A binder at this site must cover exposed nonpolar side chains while satisfying the acidic groups and backbone amides that lie among them, since polar atoms stripped of water need new partners. The target is the small subunit of an NAD(P)H nitrite reductase from an Acidimicrobiales bacterium, and the binder is a nanobody, numbered sequentially along its chain.

Target sequence: MSRWIRVVPTDDLIEGRGVCGLVGESCVAVFRLPGGSFAAVGGIDPRSGANVMAHGLTGSVEVDGQDVAFVASPLDKHRYRLDTGDALASDEPGLGCWPFRVVDDIVEVAAAVGEWVAPGPVVG

Starting nanobody: DVQLQASGGGSVQAGGSLRLSCVASQNDLELFVLGWYRQVPGSQRERVALIRFDTITYAGSVEGRFTISRDNAKNSIYLQMNNLKPEDSAVYYCRANGPKSYWGQGTQVTVSS

Predicted starting complex, target first:
């Protein structure tokens, strides 16, 4: 069963500024996307091992006729898709992604099945 | 770990249809970003279609012709491919993407003119 962790109020999320939360044992970065939806990706930069992705620079690029929001690592500017967590360039390791929902104007993120944790603090 | 078994590939003439299926070894598919990808030898793997929680997106080259779906009761993901073109020929891979990513083994689709 999934457990939903309250991470951040929707009003505290603005485009270009991620919020880090602890979801289970995983550091997760939550972003507001262009168009008003959200994304939850891994907070750990897979190239450095540092928990910095919530502070990455966001942008958009057109891929195959679709606008794709990304976050760039603040350490080396490698870009990752916010919809999947995948590296934008080729087959490099990605951030991973987590399901989210909005309940009472709070973004909640699902912990993995079989992983239960107390709700983490809101990080902003 | 999630194991994914892809099937339904084959050879068809241009304009034809195929339906790809992908069966997962465990439930909880709603916790993953589900997708179909394709790869031509020597090229990078291309995203074809995604189900991202409550939204579906398609690559521009397949929009209007392909339909991704899921059946949670059968732990299955589908890709209905209509009006197939020779450029759709590739190995197609299903994916369940979450904190970790799991891939099917691939199924070959060949479209002849």
């Amino acid at each position: 069963m999934s457990r939903w962790i309250r991470v951040v109020p929707t009003d505290d999320l603005i485009e270009g500024r991620g919020v880090c939360g602890l979801v289970g044992e995983s550091c997760v970065a939550v972003f507001r996307l262009p168009g008003g939806s959200f994304a939850a990706v891994g907070g750990i930069d897979p190239r450095s091992g540092a928990n910095v992705m919530a502070h990455g620079l966001t942008g958009s690029v057109e891929v195959d006729g679709q606008d794709v929001a990304f976050v760039a690592s603040p350490l080396d500017k490698h870009r990752y898709r916010l919809d999947t967590g995948d590296a934008l360039a080729s087959d490099e390791p990605g951030l991973g992604c987590w399901p989210f929902r909005v309940v009472d104007d709070i973004v909640e993120v699902a912990a993995a099945v079989g992983e239960w944790v107390a709700p983490g603090p809101v990080v902003g | 770990d999630v194991q994914l078994q892809a099937s339904g590939g084959g050879s068809v003439q241009a304009g034809g249809s195929l339906r790809l299926s992908c069966v997962a070894s465990q439930n909880d598919l709603e916790l993953f970003v589900l997708g179909w990808y394709r790869q031509v030898p020597g090229s990078q793997r291309e995203r074809v279609a995604l189900i991202r929680f409550d939204t579906i997106t398609y690559a521009g080259s397949v929009e209007g012709r392909f339909t991704i779906s899921r059946d949670n009761a059968k732990n299955s993901i589908y890709l209905q491919m209509n009006n197939l073109k020779p450029e759709d020929s590739a190995v197609y891979y299903c994916r369940a993407n979450g904190p970790k990513s799991y891939w099917g083994q691939g199924t070959q689709v060949t479209v002849s003119s």

All structures here are computed, as is every verdict on whether a swap helps, harms or leaves binding alone. Each design is made from, and compared with, the best so far, called the reference. At the outset, the binder's Leu31, Val33, Phe53 and Pro99 lie against the target's loop and strand from Cys97 to Phe100, while its Arg47 and Arg95 pair with the target's Asp86.

With Arg52 to Met in the binder's CDR2, predicted binding is about the same as for the reference. Arginine hydrogen-bonds to the backbone of the target's Phe38 and Asp83. Methionine cannot, and settles against the target's Pro99 and Phe100 as the binder shifts. New nonpolar contact may offset the lost bonds.

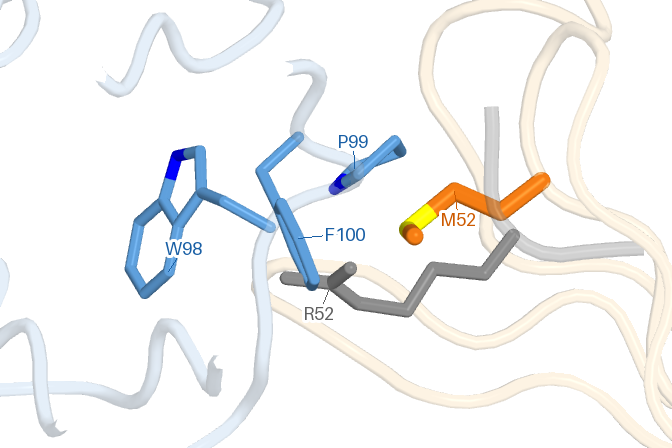
Arg52 to Met near the target's Trp98, Pro99 and Phe100, with the old binder laid onto the new pose, the old side chain gray, the new orange and the target blue. The close-ups each come from a single predicted structure, whose polar contacts are dashed; only those that persist from model to model count as bonds in the text.

Swapping Arg52 to Tyr makes the predicted hold far looser. The ring finds no lasting partner to replace arginine's, and in the shifted pose the binder's Phe53 leaves the target's Phe100 and its Gly60 loses a backbone bond to the target's Asp64. A rigid aromatic group seems to fit poorly here.

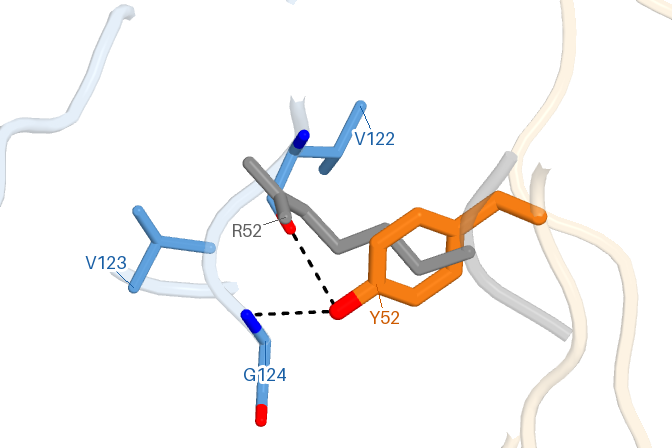
Arg52 to Tyr, with the old binder laid onto the new pose and the target's Val122, Val123 and Gly124 drawn.

The design combining Leu31 to Ala with Arg95 to Ser is expected to have a far poorer interface. It removes both a CDR1 side chain resting on the target's Pro99 and a CDR3 salt bridge to the target's Asp86. No reliable binding geometry emerges, and the two losses cannot be weighed separately.

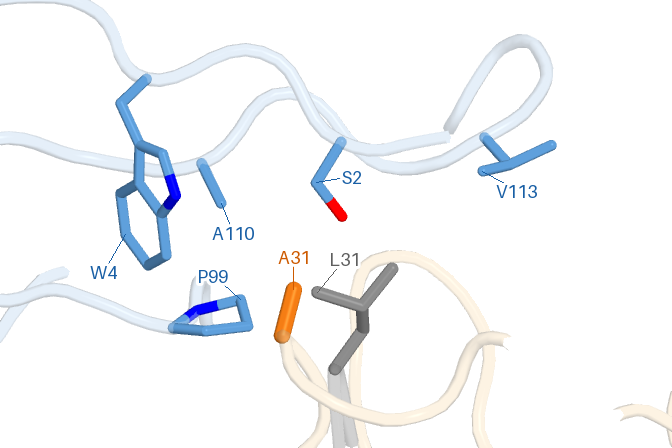
Leu31 to Ala, with the target's Ser2, Trp4, Pro99 and Ala110.

When Arg52 to Gln is introduced, the modelled complex is weaker. Glutamine lies against the target's Pro99 and Phe100, but its amide makes no hydrogen bond to replace arginine's. The binder's Leu31 and Phe53 also lose their contacts on that stretch, which Phe53's new contact with the target's Trp4 apparently does not repay.

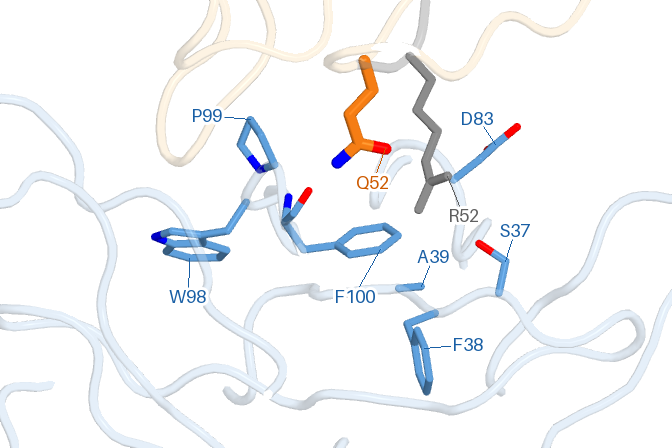
Arg52 to Gln, with the target's Phe38, Asp83, Pro99 and Phe100.

Were the binder to take on Leu31 to Pro, the predicted result would be a loss of binding. Proline only grazes the target's Pro99, where leucine sits firmly. The binder shifts, and its Arg52 trades bonds to the target's Phe38 and Asp83 for one to the Trp98 backbone. Shorter reach and a constrained CDR1 backbone may both contribute.

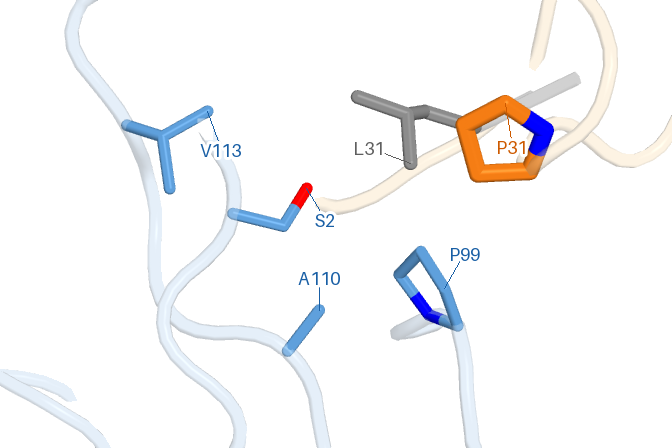
Leu31 to Pro, with the target's Ser2, Pro99 and Ala110.

In the modelled complex, the design with Arg95 to Lys and Gly98 to Asn binds far less favorably than the reference. It has no dependable pose. Lysine keeps the charge facing the target's Asp86 but lacks arginine's forked hydrogen-bonding head, while asparagine adds bulk where glycine bonds, backbone to backbone, with the target's Cys97. Either could be responsible.

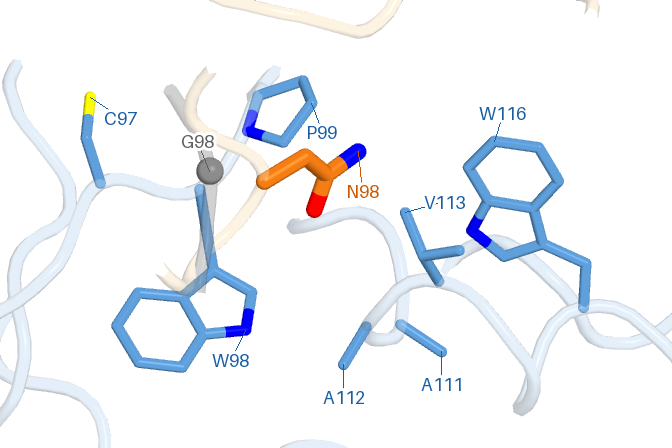
Gly98 to Asn, with the target's Cys97, Trp98 and Pro99.

With Arg52 to Asn in place, predicted binding is stronger. Asparagine gives up the target's Phe38 and Asp83, instead resting on Phe100 and hydrogen-bonding to its backbone. One carbon shorter than glutamine, it seems to hold its amide at a suitable distance. As the binder shifts, its Leu31 moves to the target's Ala111 and Ala112, its Val33 gains the target's Pro99, and its Phe53 leaves Pro99 and Phe100. This design becomes the reference.

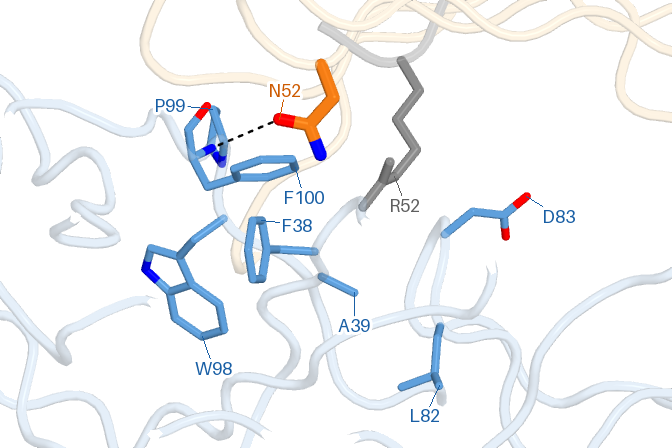
Arg52 to Asn, with the target's Phe38, Asp83, Pro99 and Phe100.

Swapping Val33 to Tyr and Phe53 to Ile loosens the predicted hold. Tyrosine keeps valine's contacts with the target's Cys97 and Pro99 and adds a bond to the Trp98 backbone. Isoleucine stays on the target's Trp4 but exchanges Arg101 for Phe100. However, the binder's Asn52 loses Phe100 and its Leu50 loses the target's Asp83, so the new bond may cost more than it brings.

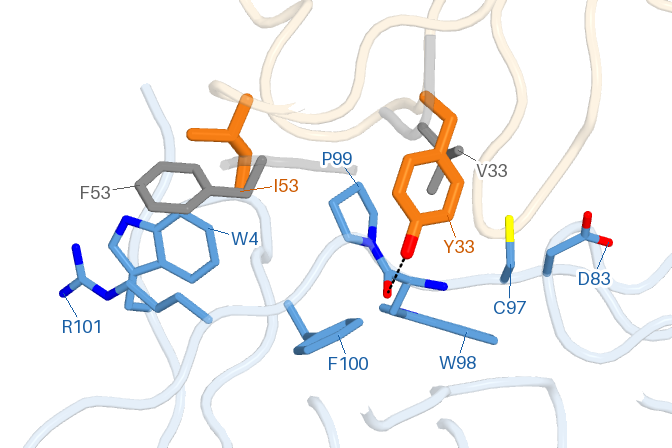
Val33 to Tyr and Phe53 to Ile, with the target's Trp4, Cys97, Trp98, Pro99 and Phe100.

Phe53 to Gly is expected to give a better interface. The ring lies against the target's Trp4 and Arg101, whereas glycine merely brushes Trp4, Pro99 and Phe100. The contacts do not explain the gain, though a more flexible backbone beside the binder's Asn52 could help. The swap is carried forward.

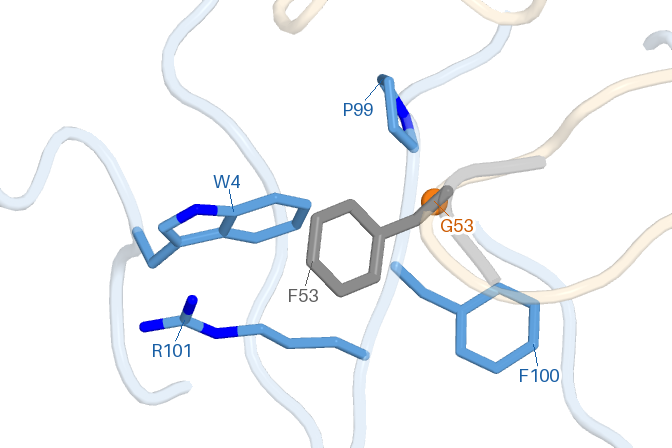
Phe53 to Gly, with the target's Trp4, Pro99, Phe100 and Arg101.

When Leu50 to Arg is introduced in CDR2, the modelled complex is about as tight as before. Leucine leans on the target's Asp83, and arginine bonds to that residue's backbone without forming a salt bridge. The exchange appears even, and leucine stays.

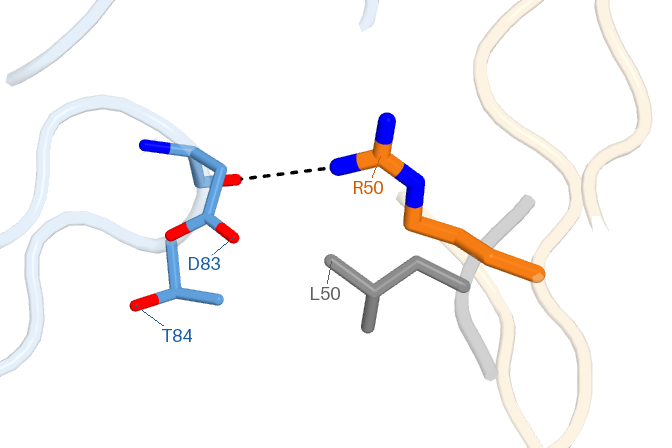
Leu50 to Arg, with the target's Asp83 and Thr84.

Were the binder to take on Asn52 to Arg and Gly98 to Ser, the predicted result would be a large loss of binding. Arginine touches the target's Asp83 and Phe100 without asparagine's backbone bond, and serine loses glycine's bond to the target's Cys97. In the shifted pose, the binder's Asn97 also releases the target's Thr84. Added packing nearby evidently fails to replace these bonds.

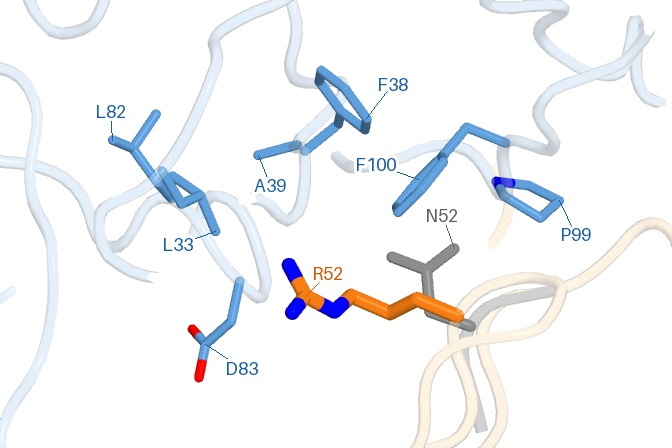
Asn52 to Arg, with the target's Phe38, Asp83, Pro99 and Phe100.

In the modelled complex, the design with Phe32 to Glu and Ala59 to Ser binds about as favorably as the reference. Before and after, position 32 only skims the target's Pro99 and position 59 its Gln66, which may explain the tolerance. Although the binder's Leu31 gains the target's Ala110, neither swap is kept.

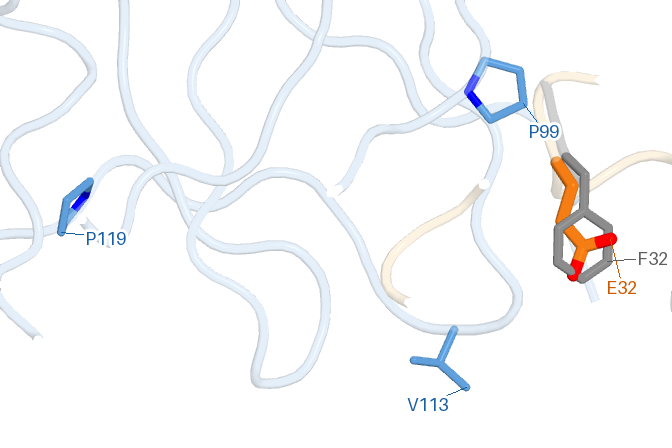
Phe32 to Glu, with the target's Pro99, Val113 and Pro119.

With Arg95 to Leu in place, predicted binding is far weaker. Leucine offers the target's Asp86 neither charge nor hydrogen bonds, and no convincing pose remains. Because this swap is made alone, it points to the salt bridge as an anchor, consistent with both earlier designs that replace this arginine.

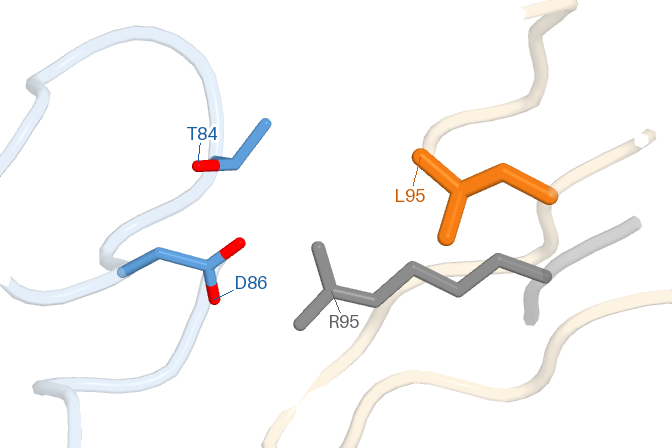
Arg95 to Leu, with the target's Thr84 and Asp86.

Swapping Glu30 to Asp and Tyr58 to Leu tightens the predicted hold. The shorter CDR1 acid remains at the fringe of the target's Pro99 and Ala110 and now also skirts Ser2. In CDR2, leucine lightly meets the target's Gln66, where tyrosine by this stage has no stable contact. The binder's Arg47 gains a hydrogen bond to Gln66, a plausible source of the benefit that cannot be assigned to either swap. Both enter the reference.

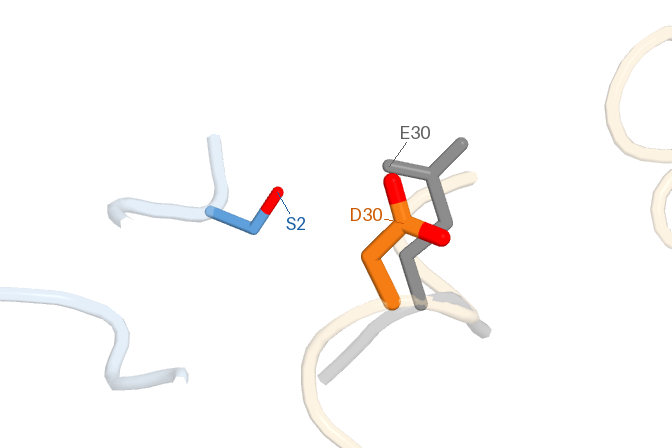
Glu30 to Asp, with the target's Ser2.

The design with Leu31 to Ala and Leu58 to Ala is expected to have a poorer interface. Leu31 spans the target's Ser2, Ala111 and Ala112, but alanine reaches only Ala112. Position 58 loses its faint contact with the target's Gln66, and the binder's Leu50 leaves the target's Asp83. Thinner packing is the likely cause.

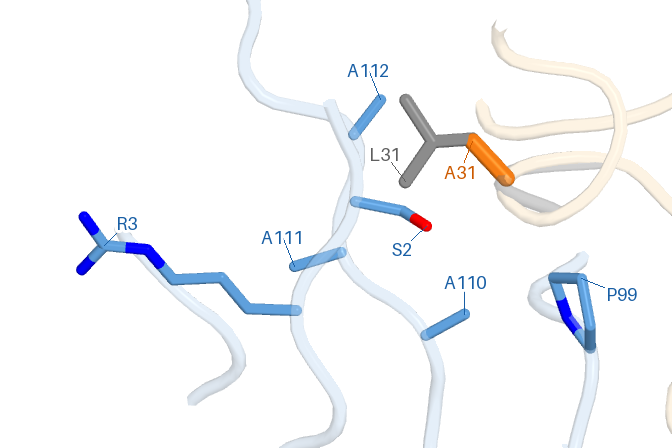
Leu31 to Ala, with the target's Ser2, Ala110, Ala111 and Ala112.

When Asn52 to Met is introduced, the modelled complex is far weaker. Methionine again lies on the target's Pro99 and Phe100, but the bond to the Phe100 backbone disappears, as does the contact of the binder's Leu50 with the target's Asp83. Methionine can match the original arginine, yet nonpolar contact seems no substitute for a well-placed amide.

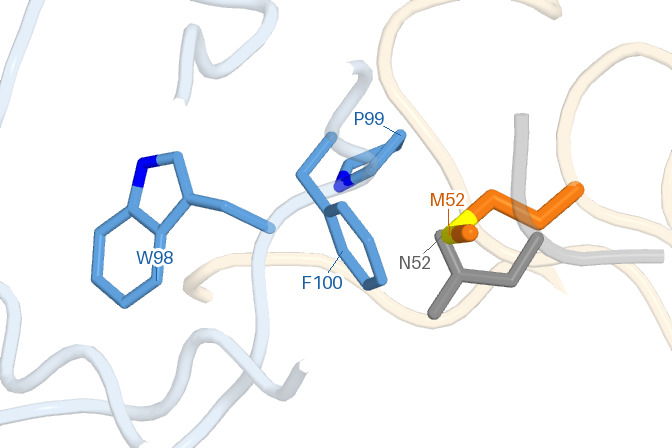
Asn52 to Met, with the target's Trp98, Pro99 and Phe100.

The best design overall carries Glu30 to Asp, Arg52 to Asn, Phe53 to Gly and Tyr58 to Leu. It is predicted to bind far better than the start, with a confidently modelled interface.

Final nanobody: DVQLQASGGGSVQAGGSLRLSCVASQNDLDLFVLGWYRQVPGSQRERVALINGDTITLAGSVEGRFTISRDNAKNSIYLQMNNLKPEDSAVYYCRANGPKSYWGQGTQVTVSS

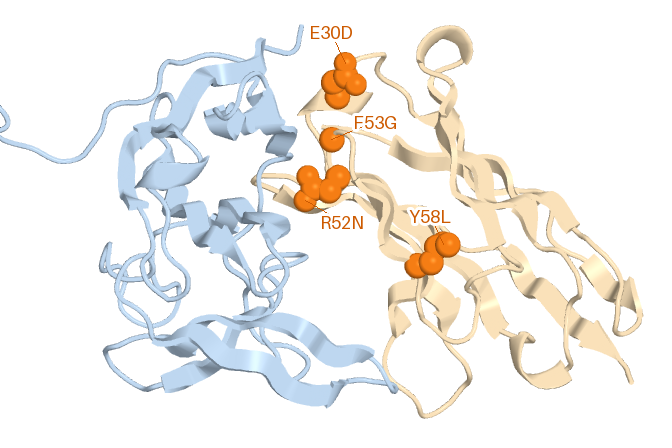
The whole final complex, with the target pale blue, the binder pale orange and the side chains that differ from the start as orange spheres.

For this target, the predictions favor a binder held by a salt bridge and well-placed backbone bonds. The clearest preferences are arginine at binder position 95, facing the target's Asp86, and asparagine at 52, bonding to the target's Phe100 backbone, with glycine preferred over phenylalanine at 53. The binder's Asn97 and Gly98 bond to the backbones of the target's Thr84 and Cys97, although Asn97 is never varied and Gly98 only alongside other swaps.

Around these, the predictions favor aliphatic packing, with the binder's Leu31 on the target's Ser2, Ala111 and Ala112, and its Val33 on Cys97 and Pro99. Asp30 and Leu58 help as a pair, while binder positions 32, 50 and 59 tolerate the polar swaps tried. What to avoid is replacing Arg95, putting a long or aromatic side chain at 52, shortening Leu31 and, less certainly, adding bulk at 98.